# Mutating a minibinder against the G domain of mitochondrial ribosome-associated GTPase 2

The target was the OBG-type G domain of human mitochondrial ribosome-associated GTPase 2, and the binder was a helical miniprotein of 81 residues.

Target sequence: AHAGMVGFPNAGKSSLLRAISNARPAVASYPFTTLKPHVGIVHYEGHLQIAVADIPGIIRGAHQNRGLGSAFLRHIERCRFLLFVVDLSQPEPWTQVDDLKYELEMYEKGLSARPHAIVANKIDLPEAQANLSQLRDHLGQEVIVLSALTGENLEQLLLHLKVLYD

Starting binder sequence: SIYDYVLDLLLNPEAKEIRKIFVDFLEENYLKENKEGRAQVKEVKRMFKRGEAALAELVQLMFYVDDIDEAMDEFYEKYLQ

Backbone model:
């Protein structure tokens, strides 16, 4: 894939993938013991297609259990860039960014510094709106703020994907 | 990289024949012992028969290949050189 979405459970990665691409909903099928990335294609004018993968398997504390196995690392290495997807409506949402970067660094140094963008989802919720300024202050880097549910500001993500693609 | 070049080629909407060759190549050389990968091949081939490009399903199939860098290098050498 070109882009890998990384985020803790319930950050809305599946909903975001469907909102920006033609990805089908994740459906329980053959065995639940196998975690695989779900892939969507973002179509641009001309022949440009950007493949985006929803990378499963990251949870808080994964590095302690070695739960981010070699398969997860191989999936991340096959992405040109990453999208860190966070739930802006949760208390102190900047901790999600910090924790995601920490988990990646504990698996392999430098992994959190790969080309990436931070995507703050769920701006449609009042709690998310209340958190936005503090998130920006804490991170000190550009954040794409959107709602996968309502479609708010999805265009900014699509434009940024092209920039990261080069 | 060879991986990026091959990926971009496979995702070109006009590369229908190359996608078919690539799927057969993976099935025969890298997915014989992978039940989930072979099930994904069946889905991709059904989509091809319906005239669909199956781009997302093709990229998803690649995640079942443990040696995908090796597969992409071999595919490039054999079919694209």
């Amino acid at each position: 894939a070109h882009a890998g979405m990384v985020g803790f459970p319930n950050a809305g990665k599946s909903s975001l993938l469907r909102a920006i691409s033609n990805a089908r909903p994740a459906v329980a099928s053959y065995p639940f013991t196998t975690l695989k990335p779900h892939v969507g294609i973002v179509h641009y004018e001309g022949h440009l297609q950007i493949a985006v993968a929803d990378i499963p398997g990251i949870i808080r504390g994964a590095h302690q259990n070695r739960g981010l196995g070699s398969a997860f690392l191989r999936h991340i290495e096959r992405c040109r860039f990453l999208l860190f997807v966070v739930d802006l409506s949760q208390p102190e949402p900047w901790t999600q960014v910090d924790d995601l970067k920490y988990e990646l660094e504990m698996y392999e140094k430098g992994l959190s510094a790969r080309p990436h963008a931070i995507v703050a989802n769920k701006i449609d919720l009042p709690e998310a709106q209340a958190n936005l300024s503090q998130l920006r202050d804490h991170l000190g880097q550009e954040v794409i703020v959107l709602s996968a549910l309502t479609g708010e500001n999805l265009e900014q993500l699509l434009l940024h994907l092209k920039v990261l693609y080069d | 990289s060879i991986y990026d070049y091959v990926l971009d080629l496979l995702l070109n909407p006009e590369a229908k024949e190359i996608r078919k060759i690539f799927v057969d190549f993976l099935e025969e050389n890298y997915l014989k012992e992978n039940k989930e990968g072979r099930a994904q091949v069946k889905e991709v081939k059904r989509m091809f028969k319906r005239g669909e490009a199956a781009l997302a399903e093709l990229v998803q199939l690649m995640f079942y290949v443990d040696d995908i860098d090796e597969a992409m290098d071999e595919f490039y050498e054999k079919y694209l050189q």

All structures were computed, and each change in binding reflects how a structure prediction model rated that variant's interface, not a measurement.

## The site

The target offered a largely hydrophobic patch formed by its strand residues V39, I41, A51 and A53, together with its A1 and P37. Binder helix 4 covered this patch with L55, A56, V59 and F63. Binder helix 1 lay against the start of the target chain, where Y3 hydrogen-bonded to the backbone of target A1, and D8 to target H2 and Y165.

The site also carried positive charge. Target R80 formed salt bridges with binder D4 and D8, target R74 paired with binder D66, and target R78 rested against binder Y3 and I68.

Each round mutated the best design so far, called the template. Below, residues belong to the binder unless marked as the target's.

## Round 1: L55A and M62F

Together, L55A and M62F were predicted to be neutral. In helix 4, L55 had touched target I41 and Q49, whereas the shorter alanine reached only the isoleucine. M62 had no stable partner, and phenylalanine there merely grazed target A1 and H75. The mutations may each have mattered little or may have offset one another. The starting design remained the template.

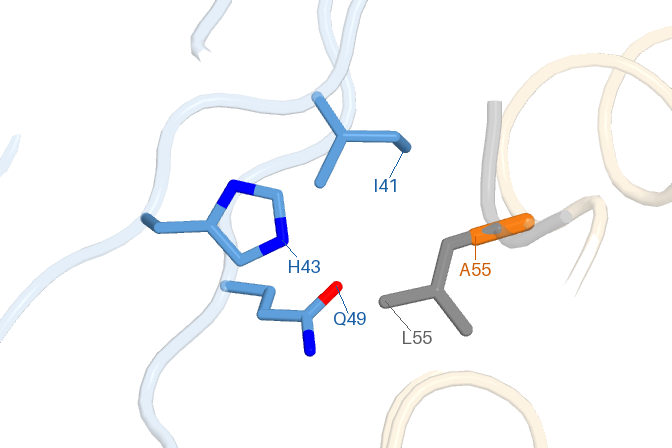
L55A is shown with the old side chain in gray, the new one in orange, and target I41, H43 and Q49 in blue. Each close-up shows one of several predicted models, with close polar atoms joined by dashes; the discussion ignores those that don't recur across predictions.

## Round 2: R50K

Predicted affinity was higher with R50K. The arginine in helix 3 had sat near target R24, placing like charges together, while the lysine made no lasting contact with the target. Lysine is also positive, so the likely benefit was a charge held farther from the target arginine. Elsewhere, Q60 gained a hydrogen bond to the backbone of target A26. R50K was carried forward.

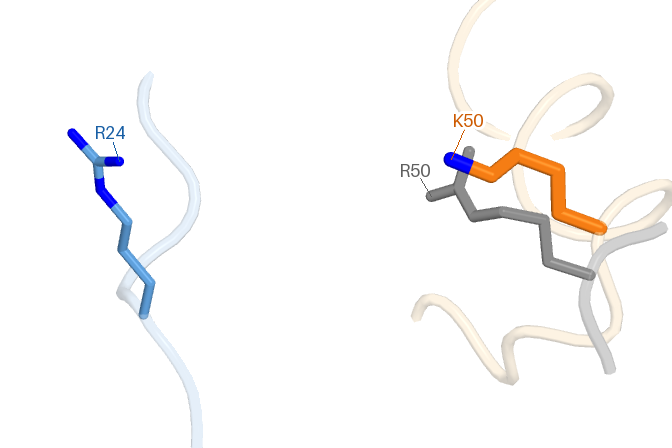
R50K is shown with target R24.

## Round 3: Q40W and Q60W

The Q40W and Q60W pair left predicted affinity about the same. Q60 in helix 4 had hydrogen-bonded to the backbone of target A26 and P37, and tryptophan instead lay against target H38, V39, P56 and F72. Position 40 in helix 3 traded a faint contact with target Y30 for one with target K36. Added packing may have balanced the lost hydrogen bonds. Neither mutation was kept.

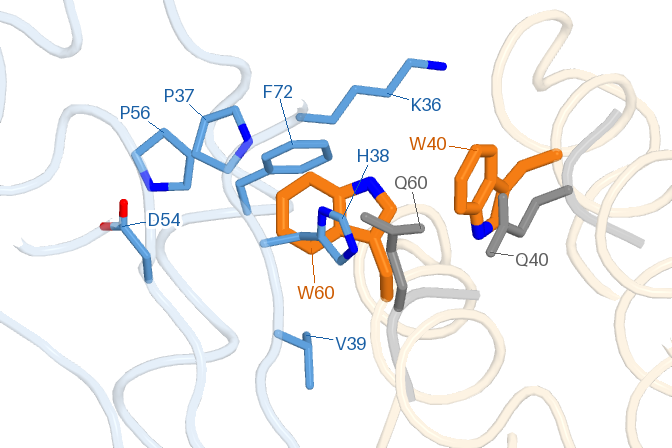
Q60W and Q40W appear with target residues including K36, H38, V39, P56 and F72.

## Round 4: E57H

E57H was predicted to be harmless, but brought no gain. Both glutamate and histidine at this helix 4 position rested on target A26, suggesting that the contact did not need a negative charge. The template stayed as it was.

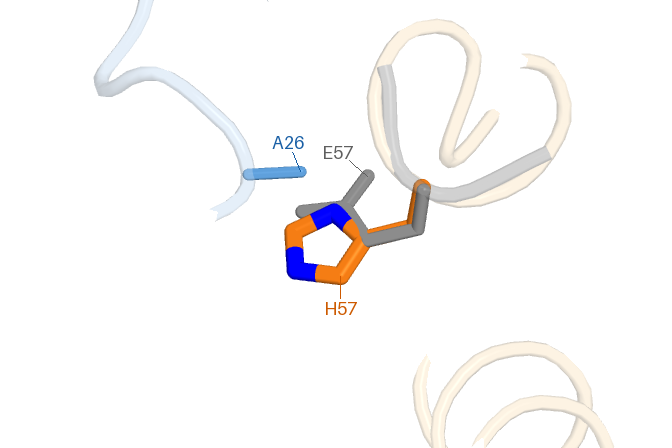
E57H is drawn beside target A26.

## Round 5: P13Q

The calculation disfavored P13Q. In the loop after helix 1, proline had nestled against target H47 and Q49, but glutamine only brushed target H43 and Q49. Proline supplies a compact nonpolar ring and restricts the backbone, and either property could have helped seat this loop. P13 was retained.

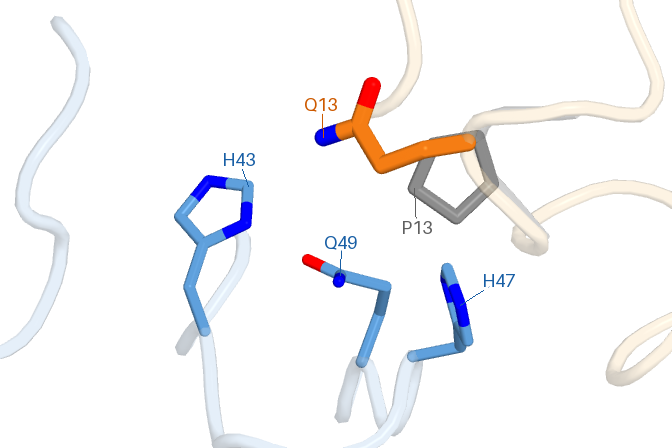
P13Q is shown with target H43, H47 and Q49.

## Round 6: D8I and A39F

D8I with A39F was predicted to weaken binding greatly. Isoleucine still touched target Y165, but could not reproduce the aspartate's hydrogen bonds to target H2 and Y165 or its salt bridge with target R80. In helix 3, F39 kept the contact with target Y30 and added target F32. The lost polar network was a plausible cause, although the two mutations were not tested separately. Both were discarded.

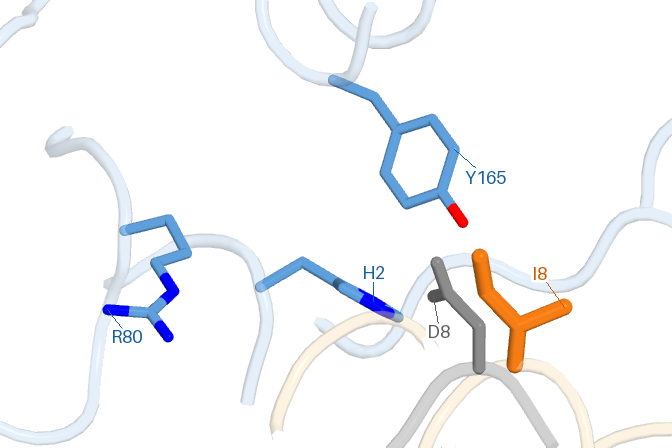
D8I appears with target H2, R80 and Y165.

## Round 7: Q40K

Predicted affinity hardly moved with Q40K. Glutamine had only skimmed target Y30, and lysine made similarly light contact with target A26 and V27. The added charge found no salt-bridge partner on the target, and the mutation was not adopted.

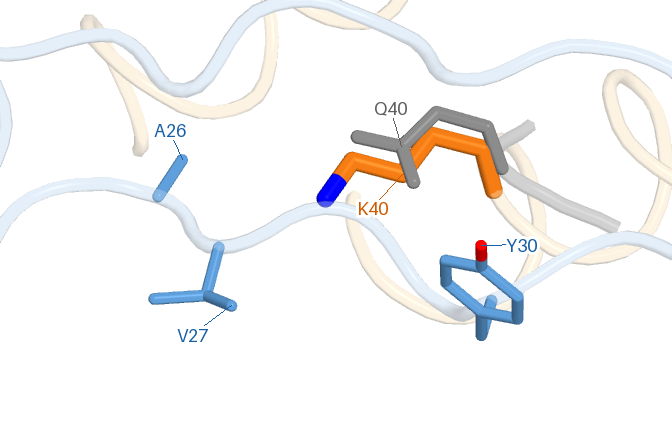
Q40K is drawn with target A26, V27 and Y30.

## Round 8: Q40L

Q40L was predicted to be neutral. Leucine settled against target Y30 more fully than glutamine had, as suits a nonpolar side chain beside an aromatic ring. However, other contacts slipped, including that of A56 with target I41. A better local fit did not add up to a better interface, and the template was unchanged.

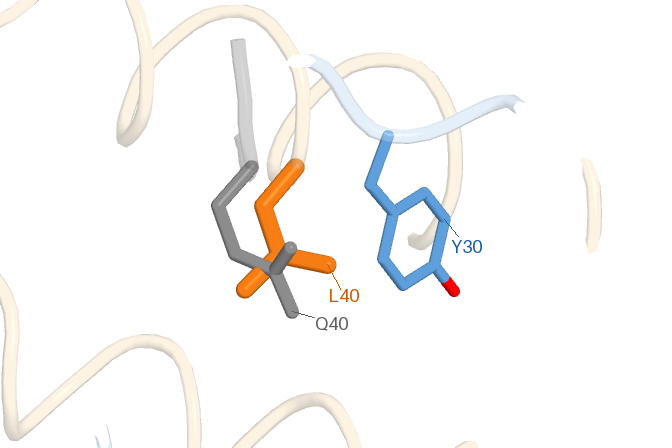
Q40L is shown beside target Y30.

## Round 9: D66E

The calculation neither favored nor disfavored D66E. This residue, in the loop after helix 4, kept its backbone hydrogen bond to target R74 but lost the salt bridge when its side chain lengthened. That charge pair apparently contributed little, as is often true of surface salt bridges. D66 stayed in the template.

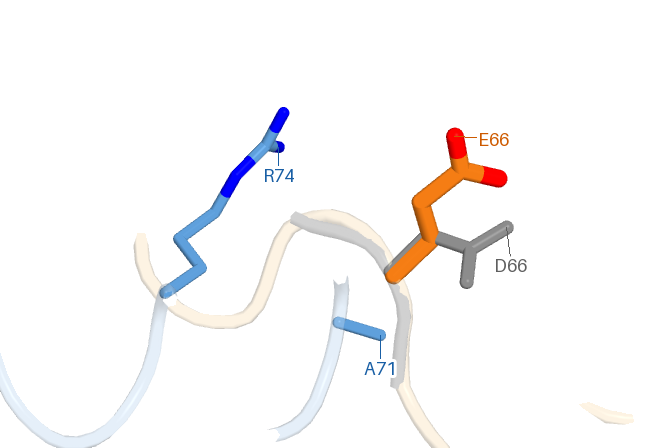
D66E appears with target A71 and R74.

## Round 10: D4V

With D4V, predicted affinity was lower. Valine in helix 1 still touched target R80 but could not form the aspartate's salt bridge. Farther away, V59 lost contact with target A1 and A51. The small, branched side chain seemingly gave up an interaction without reaching any new partner in return, and it was rejected.

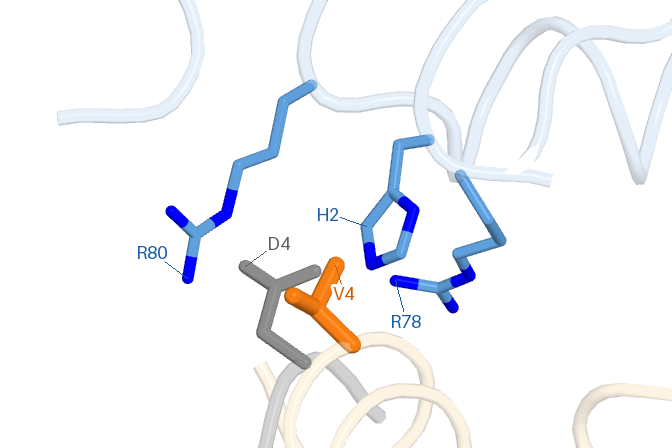
D4V is drawn with target H2, R78 and R80.

## Round 11: D8E and A39R

The combination of D8E and A39R was predicted to be strongly deleterious. Glutamate preserved the charge of D8 yet lost its hydrogen bonds and salt bridge, leaving only a glancing contact with target Y165. Arginine scarcely met target Y30, against which alanine had fitted. Charge alone thus did not maintain the contacts at position 8, though either mutation could have driven the decline. Neither was kept.

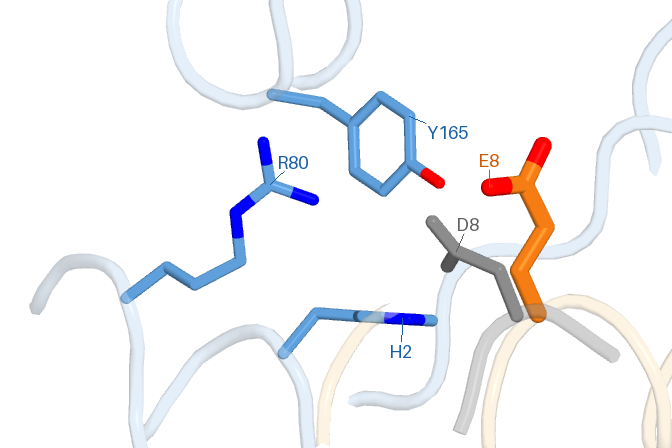
D8E is shown with target H2, R80 and Y165.

## Round 12: Y3W and D8H

Y3W together with D8H was predicted to be harmful. Tryptophan lost the tyrosine's hydrogen bond to the backbone of target A1 and leaned on target R80 instead of target R78. Histidine replaced the polar network of D8 with faint contacts to target H47 and Y165. The binder also shifted on the target, perhaps to accommodate the larger rings on helix 1. The pair was dropped.

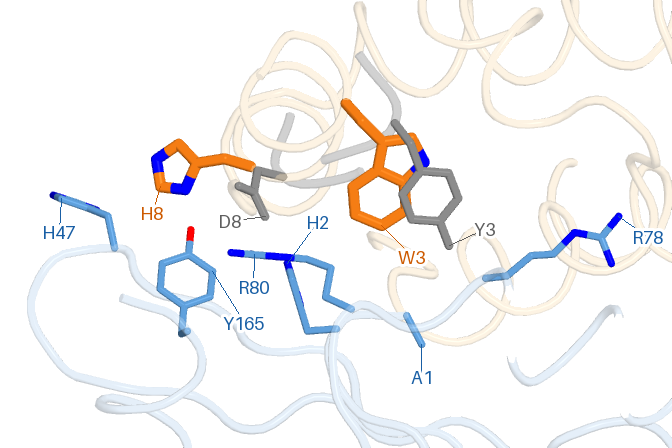
D8H and Y3W appear with target A1, H2, H47, R78, R80 and Y165.

## Round 13: Y3F

Y3F was predicted to weaken binding. Phenylalanine kept the ring against target R78, but without the hydroxyl it could not hydrogen-bond to the backbone of target A1. Because only that group was removed, this was fairly direct evidence that the hydrogen bond mattered in the model. Y3 was retained.

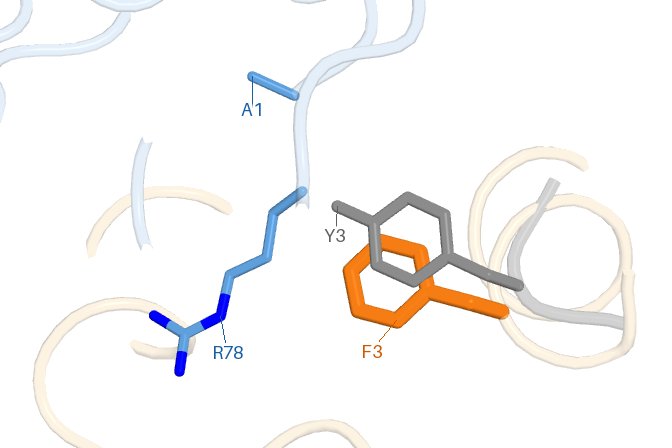
Y3F is drawn with target A1 and R78.

## Round 14: D4F and Q40L

D4F with Q40L was predicted to be beneficial. Phenylalanine gave up the salt bridge to target R80 but spread across target H2, C79 and R80, while leucine again lay against target Y30. Both mutations entered the template.

Q40L alone had been neutral on the same template in round 8, so D4F probably supplied the gain, alone or in concert with the leucine. The comparison with D4V suggests why: both replacements removed the charge, but only the aromatic ring reached enough additional surface to compensate.

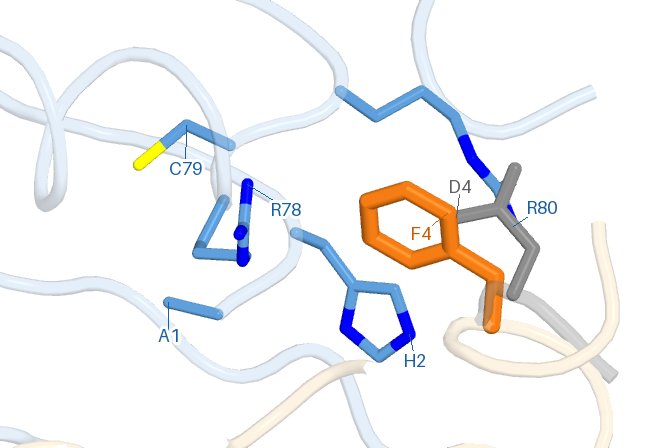
D4F is shown with target A1, H2, R78, C79 and R80.

## Round 15: A56Y and F63W

Predicted affinity was far lower with A56Y and F63W. In the template, A56 had sat against target V39, and F63 had fitted among target A1, P37, V39, A53 and H75. The model could not place the mutant reliably, so its contacts were unknown. Enlarging these helix 4 residues may have overcrowded the hydrophobic patch, but neither could be singled out. Both mutations were rejected.

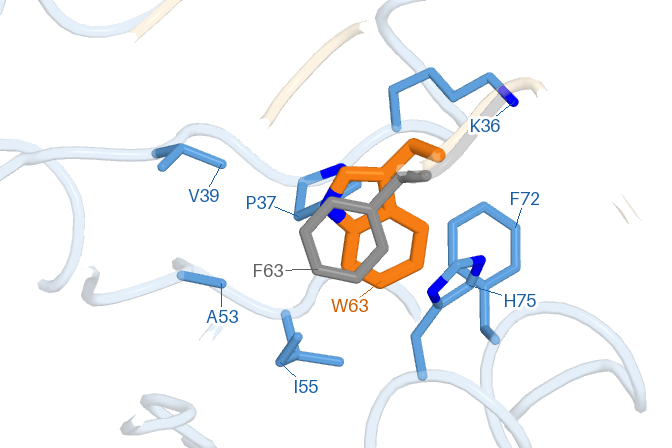
F63W appears with target residues including P37, V39, A53 and H75.

## Round 16: N12S and M72S

The calculation favored N12S with M72S. The loop residue N12 had only brushed target H47, M72 in helix 5 had no regular target partner, and neither serine made a persistent contact. Elsewhere, Y3 gained a hydrogen bond to the backbone of target R78 and E43 gained one to target S29, while D69 lost its salt bridge with target R78. Contacts at the mutated positions did not explain the improvement. Both serines were carried forward.

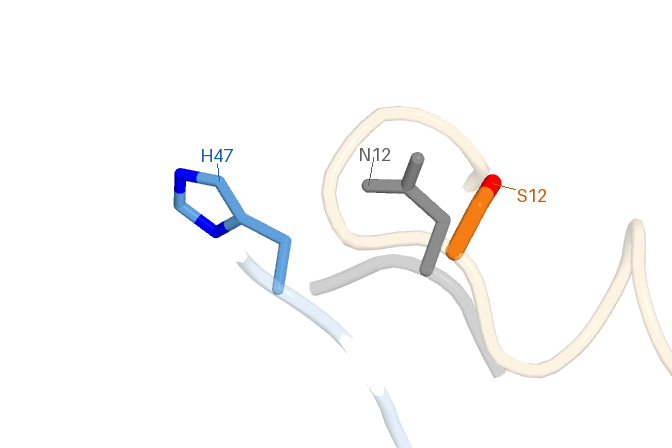
N12S is drawn with target H47.

## Round 17: E43L

E43L was predicted to be very harmful. Glutamate in helix 3 had hydrogen-bonded to target S29 and rested against target Y30, and with leucine the model found no dependable binding arrangement. Leucine's side chain cannot make that hydrogen bond. Yet the previous template had managed without the bond, so its loss may be only part of the explanation. E43 was kept.

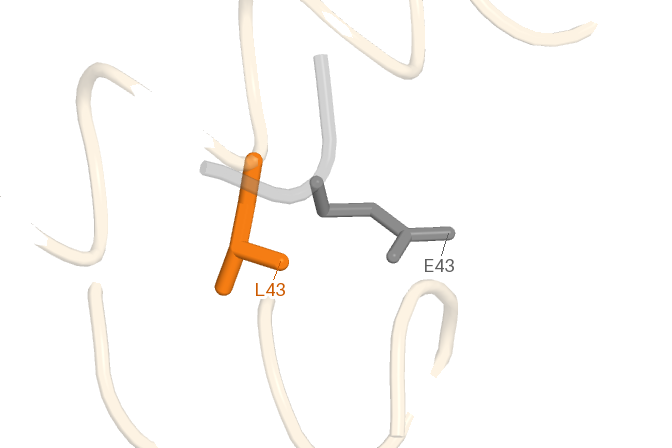
E43L is shown with the old binder overlaid on the new pose and no target residue near enough to draw.

## Round 18: A53P and M62E

Introducing A53P and M62E made little difference to predicted affinity. Position 53, in the loop before helix 4, did not engage the target with either side chain. M62 had grazed target R78, and E62 formed a backbone hydrogen bond to it, but the new carboxylate made no salt bridge there. The template was left unchanged.

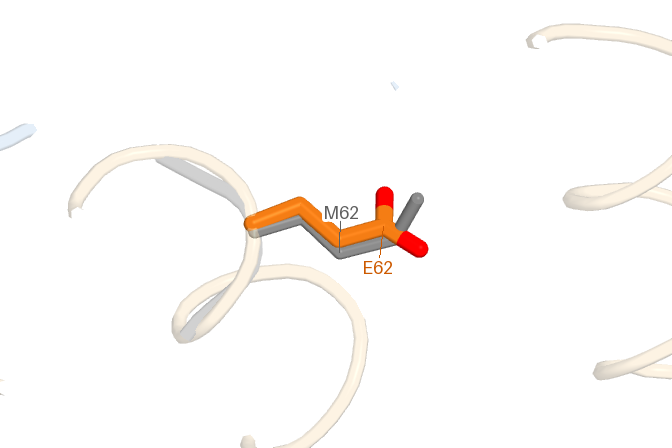
M62E is shown with no target residue close enough to include.

## Round 19: I68W

I68W was predicted to be neutral. At this helix 5 position, both isoleucine and tryptophan lay against target R78, so the larger side chain apparently had room but found no additional partner. It was not adopted.

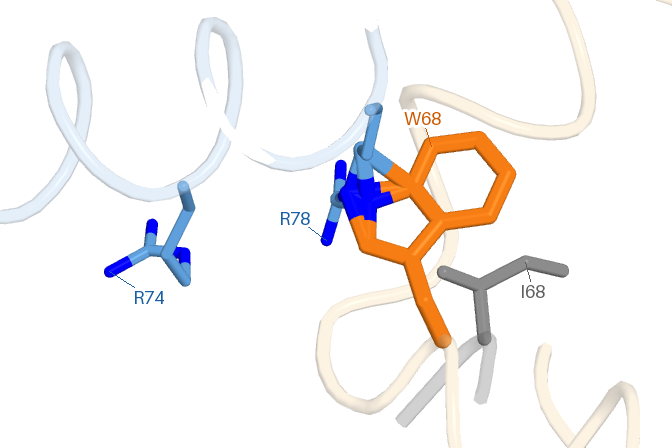
I68W appears with target R74 and R78.

## The final design

The best design came from round 16 and carried D4F, N12S, Q40L, R50K and M72S. Its predicted affinity was much higher than that of the starting binder, and its interface was modelled with confidence.

Final binder sequence: SIYFYVLDLLLSPEAKEIRKIFVDFLEENYLKENKEGRALVKEVKRMFKKGEAALAELVQLMFYVDDIDEASDEFYEKYLQ

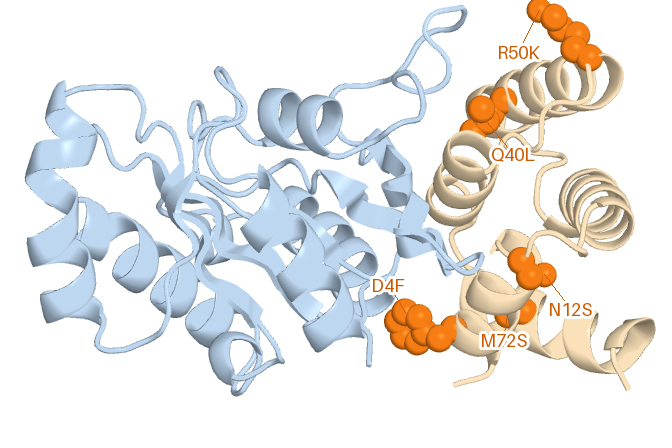
The whole final complex shows the target in pale blue, the binder in pale orange, and side chains that differ from the start as orange spheres.

## What this target wants from a binder

On helix 1, the predictions favored aromatic packing combined with precisely placed polar groups. Position 3 did best as tyrosine, with its ring on target R78 and its hydroxyl available to the target backbone. At position 4, phenylalanine against target R78, C79 and R80 was preferred to aspartate, and aspartate to valine. D8 linked target H2, Y165 and R80, and every variant replacing it fared worse, although each carried a second mutation. Its salt bridge vanished in several neutral rounds, so its hydrogen bonds may matter more. In the following loop, proline was preferred to glutamine at position 13, beside target H47.

On helix 4, the favored design covered the hydrophobic patch with L55, V59 and F63, flanked by Q60 and Y64. On helix 3, it set A39, L40 and E43 against target Y30, with glutamate strongly preferred to leucine at position 43. Positions 40, 57, 66 and 68 tolerated the substitutions tried.

The predictions argued against enlarging positions 56 and 63 together, placing arginine at position 50 near target R24, and removing a polar contact without gaining substantial packing in return.